User: A tyrosine on a helix marks one edge of this site, beside a run of leucines and a phenylalanine. The target is the phage gp6-like head-tail connector protein from Lacticaseibacillus saniviri.

Target sequence: MHITHSGEDEYLQDLLDQAQKAVGEITGDTVEGETLPPEFQELIFERARYAYNDQLEFFNENFRDALLSRALQNYKPGGDTDE

Starting nanobody, numbered sequentially along the chain: EVQLVESGGGTVQPGGSLRLSCEVSGTIFFILTMGWDRQAPGKQRELVATINFVGRTKYADSVKGRFAISRDKDKNTVYLEMNNLKPEDTAVYYCDVSYSKIFGSTIRHSWGQGTQVTVSS

A model of the two together, with the target as the first chain:
Amino acid sequence: MHITHSGEDEYLQDLLDQAQKAVGEITGDTVEGETLPPEFQELIFERARYAYNDQLEFFNENFRDALLSRALQNYKPGGDTDE
Amino acid sequence: EVQLVESGGGTVQPGGSLRLSCEVSGTIFFILTMGWDRQAPGKQRELVATINFVGRTKYADSVKGRFAISRDKDKNTVYLEMNNLKPEDTAVYYCDVSYSKIFGSTIRHSWGQGTQVTVSS
Repeated sequence: MHITHSGEDEYLQDLLDQAQKAVGEITGDTVEGETLPPEFQELIFERARYAYNDQLEFFNENFRDALLSRALQNYKPGGDTDE
Repeated sequence: EVQLVESGGGTVQPGGSLRLSCEVSGTIFFILTMGWDRQAPGKQRELVATINFVGRTKYADSVKGRFAISRDKDKNTVYLEMNNLKPEDTAVYYCDVSYSKIFGSTIRHSWGQGTQVTVSS
């Protein structure tokens, strides 16, 4: 059998993995169990889309308010527990 | 595990049109690419069209200009609009998706049960 799907699926998966890490470091979002906040998911897809289109340098500027809003929503006074 | 629900197949005359739909549902997953394959009797299965989550499309040469793939932005539904249908388009059409579980490294692939498209006078 030849190619049955886009040969880019592994590349697309890598972009999503990179986006999850980068966005999560900014917003403080984490993945727990089987759910993902919709706003976090949208930012992940948008970052991956920007990277795919070779426009990644514009992502933070264009999504600054959304990234900051998530970070503020996830802020915990006293920070994370280091135990 | 995902479930695929296909619709839109049928019988049409040459030059006619059909619209296939496939809705993907299940547990949490990220859809990477959605698309359609087809298999005519005695032929190998062939890729017809794909669309990925960034909107990039691909088409088999035999359907370019006649078929259009699209997806619903807020639903995991893919559509294939088939225009100017020809007898050689007669086949079973399969919905075809690749996806990953939330941040998994394993890419998974699922196919529908297929829907018959018949183009005959």

Reply: All structures and outcomes here are computed, and none is measured.

User: What does changing the binder's L to K at position 32 and F to E at position 53 do to binding?

Reply: Predicted binding falls sharply, and the starting design remains the current lead. Its L32 in CDR1 rests against target D9 and L12, while its F53 in CDR2 covers target L12, L16, F45 and A48. The variant has no reliable pose. Burying charges on this oily surface is probably costly, though neither change is tested alone.

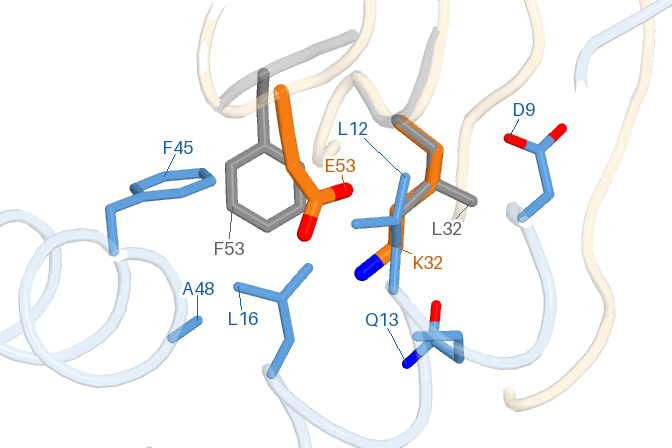
L32K and F53E are laid onto the earlier pose near target D9, L12, L16 and F45, with old side chains gray, new ones orange and target residues blue. Here and below, any dashes link polar atoms that lie close in one sampled model; some don't hold up in repeat predictions, and the text doesn't count them.

User: Does R to M at position 56 give a better binder than the current lead?

Reply: No, they are predicted to be on par, so R stays. This CDR2 arginine hydrogen-bonds to target Y52, whereas methionine lies against it, and binder I28 loses touch with target E34. Either kind of contact with the tyrosine seems acceptable.

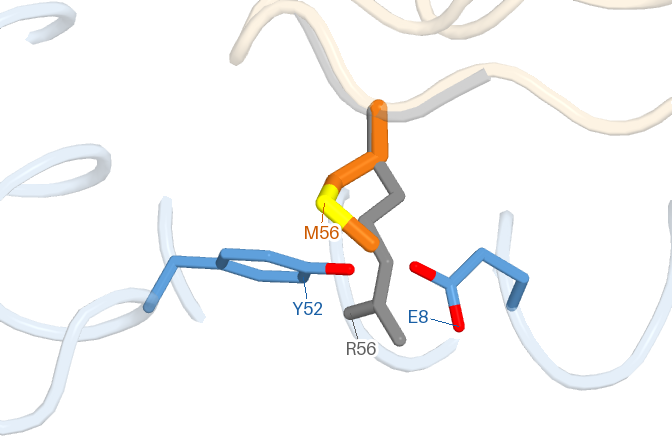
R56M is shown with target E8 and Y52.

User: Take F to W at position 29 with S to L at position 100. Stronger, weaker or no change?

Reply: Stronger, by prediction, and both changes enter the current lead. In CDR1, F29 has no lasting contact, but W29 lies against target V31, E34 and L36. It hydrogen-bonds to the E34 backbone, and its own backbone bonds to target Q41. In CDR3, L100 trades serine's hydrogen bond to target Q13 for packing, while binder I28 lets go of target E34. Tryptophan's broad ring and NH plausibly suit the target loop, but the credit belongs to the pair.

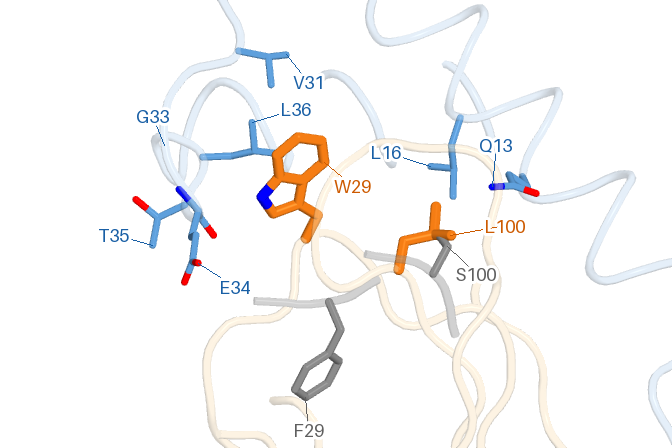
F29W and S100L are shown with target Q13, V31, E34 and L36.

User: Would F to E at position 53 with S to D at position 105 be preferred?

Reply: No, the current lead is predicted to bind better and stays. Binder E53 forms a salt bridge with target R49 but gives up the ring's contacts with L12, L16, F45 and A48. In CDR3, S105 only grazes target Q13, while D105 makes a backbone hydrogen bond to it. Binder W29 also rearranges against target Q41 and F45. The polar gains probably cannot repay the lost hydrophobic burial.

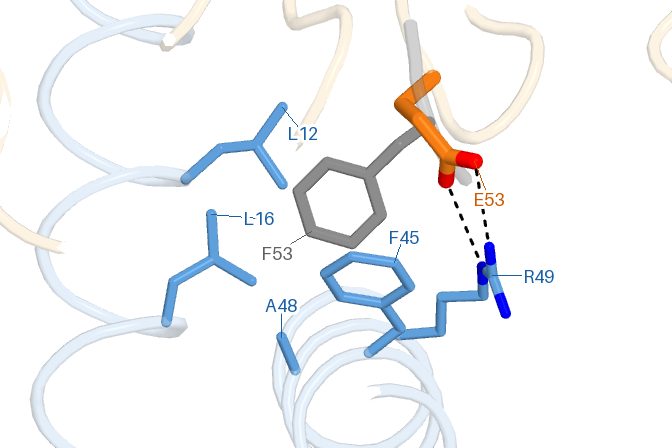
F53E is shown with target L12, L16, F45, A48 and R49.

User: After T to A at position 57 and K to G at position 101, does the nanobody bind more or less avidly?

Reply: More avidly, the predictions suggest, and both changes are carried forward. Neither position, in CDR2 and CDR3 respectively, touches the target consistently before or after. Elsewhere, binder D96 and S98 gain hydrogen bonds to target H5, and binder W29 replaces F103 against target Q20. Glycine may let CDR3 settle differently, but direct contacts do not explain the gain.

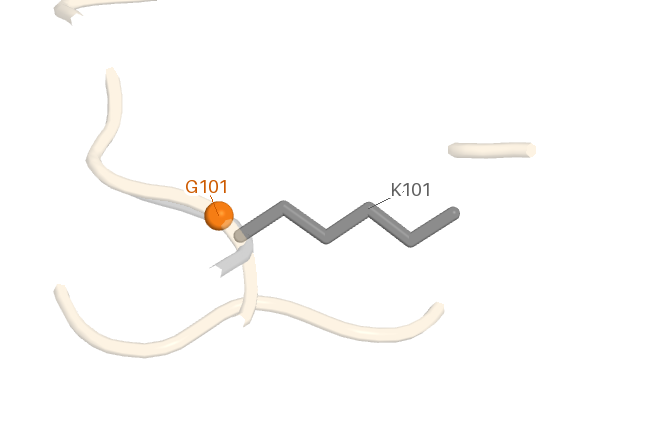
K101G is shown, with no target residue close enough to draw.

User: What follows from T to W at position 27 with N to I at position 52?

Reply: Modelled binding is greatly reduced, and both are dropped. T27 in CDR1 has no steady partner, but N52 in CDR2 hydrogen-bonds to target E8 and Y52 in the current lead. No dependable pose emerges for the variant. Isoleucine cannot make those bonds, a likely cause, although the bulky tryptophan could also contribute.

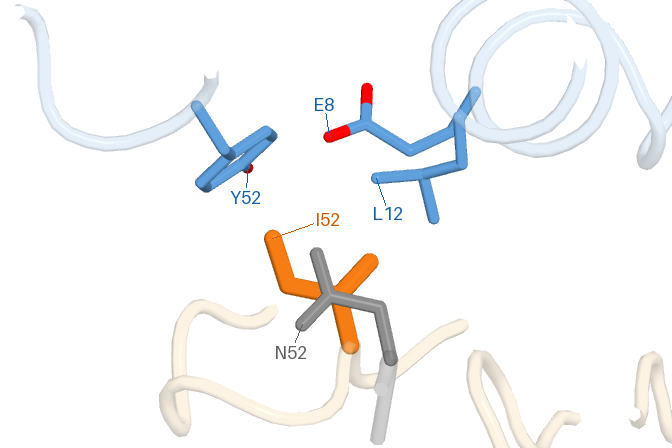
N52I is shown with target E8, L12 and Y52.

User: Is F to L at position 103 an improvement?

Reply: No, predicted binding is about level, so F stays. This CDR3 ring touches target V31 and G33, whereas leucine finds no stable contact. Binder W29 and L47 lose target Q20 and I3 respectively, while binder K73 and D96 gain packing against target F45 and H5. The ring's contacts appear dispensable.

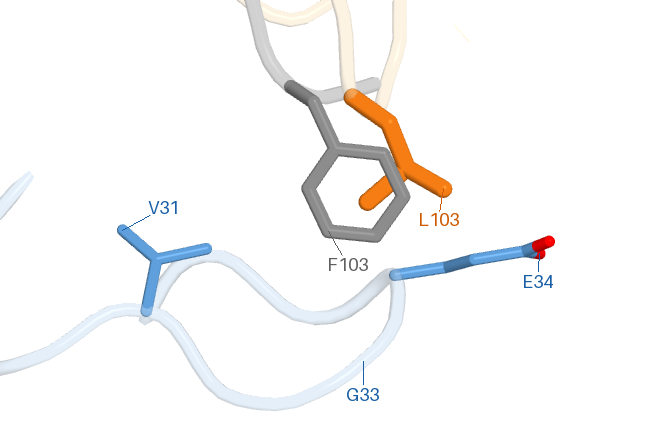
F103L is shown with target V31, G33 and E34.

User: Where does L to A at position 32 with F to L at position 103 fall: stronger, weaker or unchanged?

Reply: Much weaker in the predictions, and neither is kept. With no trustworthy pose, the contacts of binder L32 with target D9 and L12, and of binder F103 with target V31 and G33, have no clear replacement. Since the change at 103 is neutral alone, position 32 is the likely cause. Alanine probably leaves a gap against the helix.

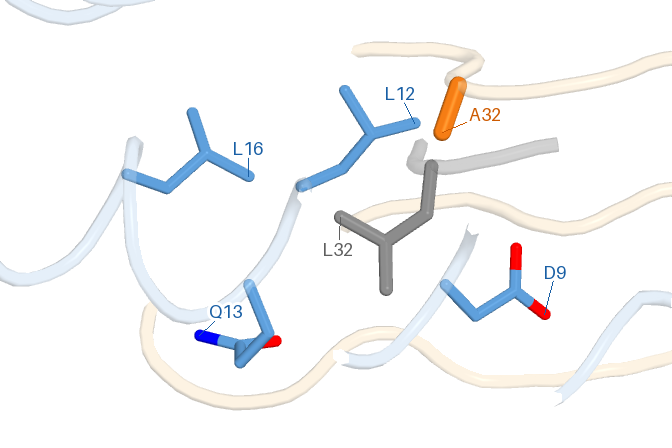
L32A is shown with target D9, L12, Q13 and L16.

User: Would F to Y at position 53 engage the target better?

Reply: No, the current lead keeps the predicted advantage. Tyrosine retains the contacts with target L12, L16, F45 and A48 and adds a hydrogen bond to the L12 backbone. However, binder W29, L47 and F103 lose target Q20, I3 and G33 respectively. As with glutamate, polarity seems unwelcome here, and fitting the hydroxyl may shift the whole nanobody.

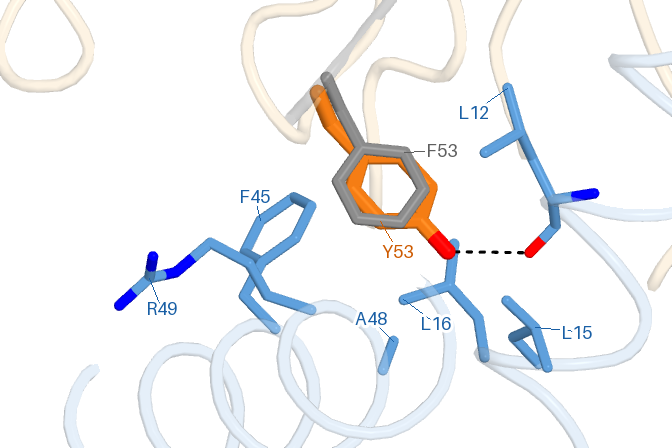
F53Y is shown with target L12, L16, F45 and A48.

User: With L to I at position 32 and I to F at position 107, is binding tighter or looser?

Reply: Far looser, as modelled, so the current lead stands. Binder L32 meets target D9 and L12, and I107 in CDR3 lies along D9, E10 and Q13 of the same helix. The variant settles into no convincing pose. Isoleucine's earlier branching or phenylalanine's bulk could spoil the fit, and this step cannot separate them.

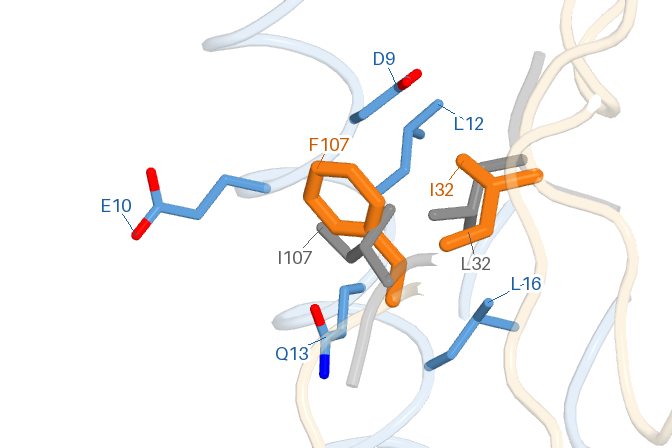
L32I and I107F are shown with target D9, E10, L12 and Q13.

User: What is the consequence of G to F at position 104?

Reply: Predicted binding is enhanced, and this variant becomes the current lead. The CDR3 glycine only brushes target Q13 and D17. Phenylalanine reaches target L16, D17, Q20, V31 and I44, and its backbone hydrogen-bonds to Q13. Binder F103 gives up target V31 and G33, while binder W29 leaves target Q20 and regains E34. The new ring apparently fills a largely hydrophobic hollow between the helices and the loop.

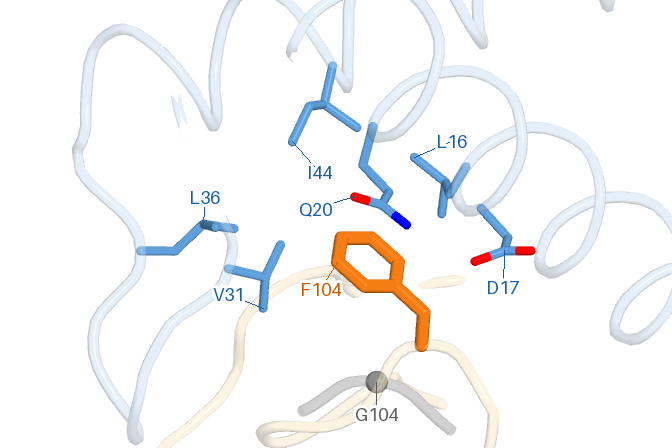
G104F is shown with target L16, D17, Q20, V31 and I44.

User: Does T to G at position 50 with S to I at position 98 beat the current lead?

Reply: No, it is predicted to be a far poorer binder and is set aside. T50 in CDR2 hardly reaches target H5, but S98 in CDR3 hydrogen-bonds to both H5 and D9. The variant lacks a credible pose. Isoleucine removes the hydroxyl and may crowd these polar partners, while glycine might also loosen the binder's strand.

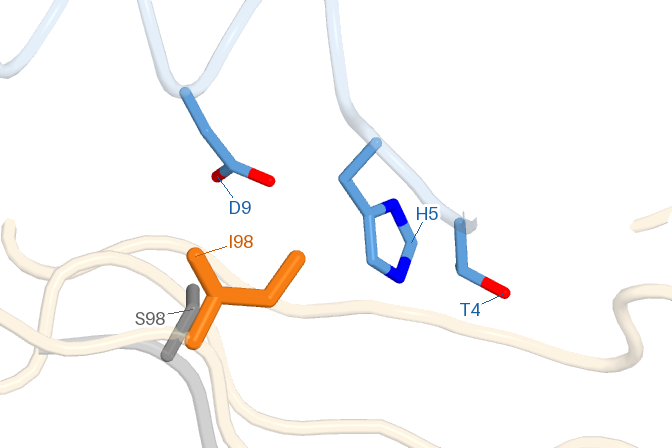
S98I is shown with target T4, H5 and D9.

User: How would you class W to M at position 29 with I to R at position 102?

Reply: As a weaker binder by prediction, so neither is adopted. Binder M29 keeps target L36 and the backbone bond to Q41, but loses V31 and both the packing and hydrogen bond at E34. In CDR3, I102 leans on target E34, whereas arginine finds no steady partner despite the opposite charge. The looser hold on this loop probably explains the decline, with either change possibly responsible.

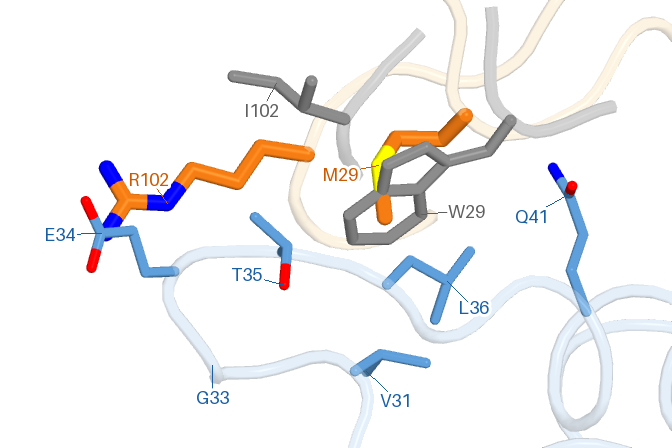
W29M and I102R are shown with target V31, E34, L36 and Q41.

User: Is T to V at position 33 with S to A at position 105 preferable to the current lead?

Reply: No, the current lead is predicted to bind far better and is retained. In CDR1, valine touches target H5 as threonine does, but loses the hydrogen bond to D9. Binder A105 keeps serine's backbone bond to target Q13, and binder H109 and W111 newly touch target H2. Valine resembles threonine in shape, so the missing hydroxyl is the main suspect, though it is not tested alone.

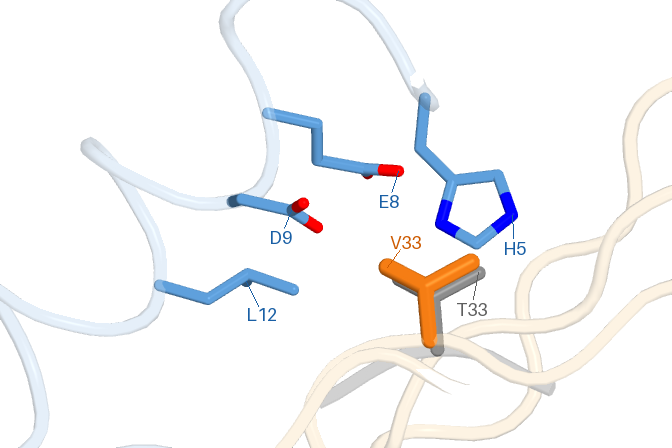
T33V is shown with target H5, E8, D9 and L12.

User: After V to F at position 54, is the grip firmer or weaker?

Reply: Weaker, the predictions say, so V stays. This CDR2 valine sits against target R49 and Y52, and phenylalanine extends further to L12, F45 and A48. Binder N52 gains packing against target E8, but binder F53 loses L12 and A48. The larger ring seems to compete with its neighbour for the same surface.

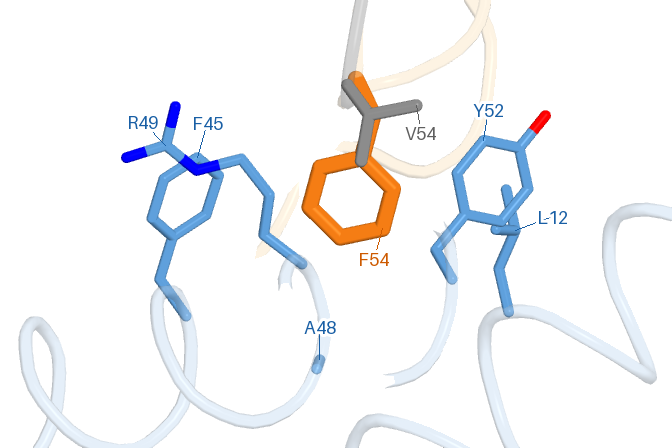
V54F is shown with target L12, F45, A48, R49 and Y52.

User: What happens with L to N at position 32 and S to D at position 98?

Reply: Computed binding drops steeply, and the current lead is unchanged. No reliable pose replaces the packing of binder L32 against target D9 and L12, or the hydrogen bonds of binder S98 to target H5 and D9. Asparagine offers less hydrophobic surface, and aspartate may repel D9, so either could be responsible.

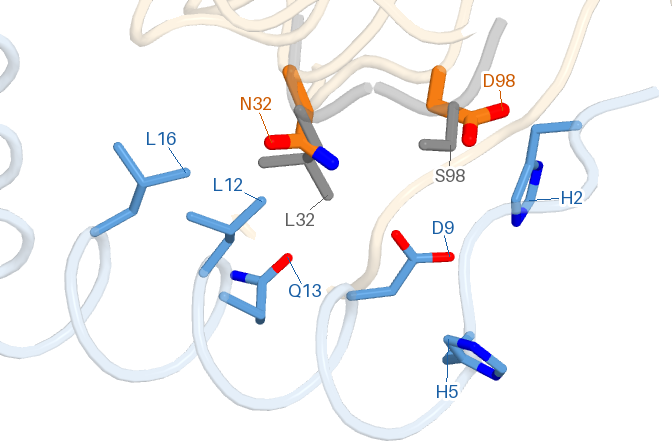
L32N and S98D are shown with target H5, D9, L12 and L16.

User: Which design is best overall?

Reply: The one carrying W29, A57, L100, G101 and F104. It is predicted to bind far better than the start, with a confidently modelled interface.

Final sequence: EVQLVESGGGTVQPGGSLRLSCEVSGTIWFILTMGWDRQAPGKQRELVATINFVGRAKYADSVKGRFAISRDKDKNTVYLEMNNLKPEDTAVYYCDVSYLGIFFSTIRHSWGQGTQVTVSS

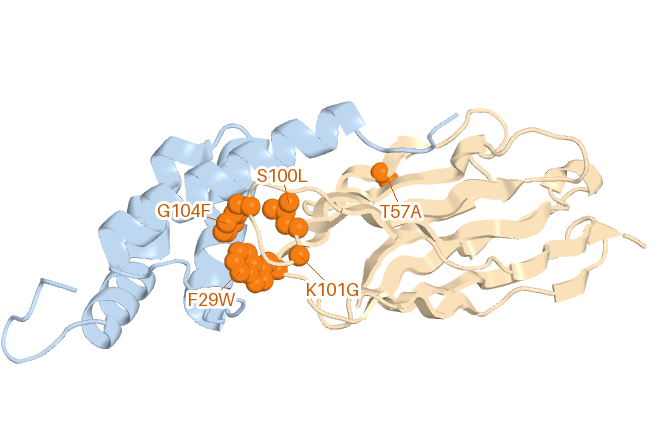
The whole final complex is shown, with the target pale blue, the binder pale orange and side chains that differ from the start as orange spheres.

User: What does this target want from a binder?

Reply: The predictions favor aromatic rings over the target's hydrophobic face: binder F53 on L12, L16, F45 and A48, and binder F104 between L16, V31 and I44. They also favor binder W29 along the target loop at V31, E34 and L36, though it is only tested alongside other changes. Binder F30 covers target L16, L36 and F45 but is never varied.

Leucine looks important at binder position 32, since every variant replacing it loses a reliable pose, albeit always with a second change. Paired changes likewise point to small polar side chains at the edges: binder T33 and S98 for target H5 and D9, and binder N52 for target E8 and Y52.

Binder positions 56 and 103 tolerate the alternatives tried. The predictions disfavor charge or a hydroxyl at 53, a bulky ring at 54, and loss of the hydrogen bonds to target D9.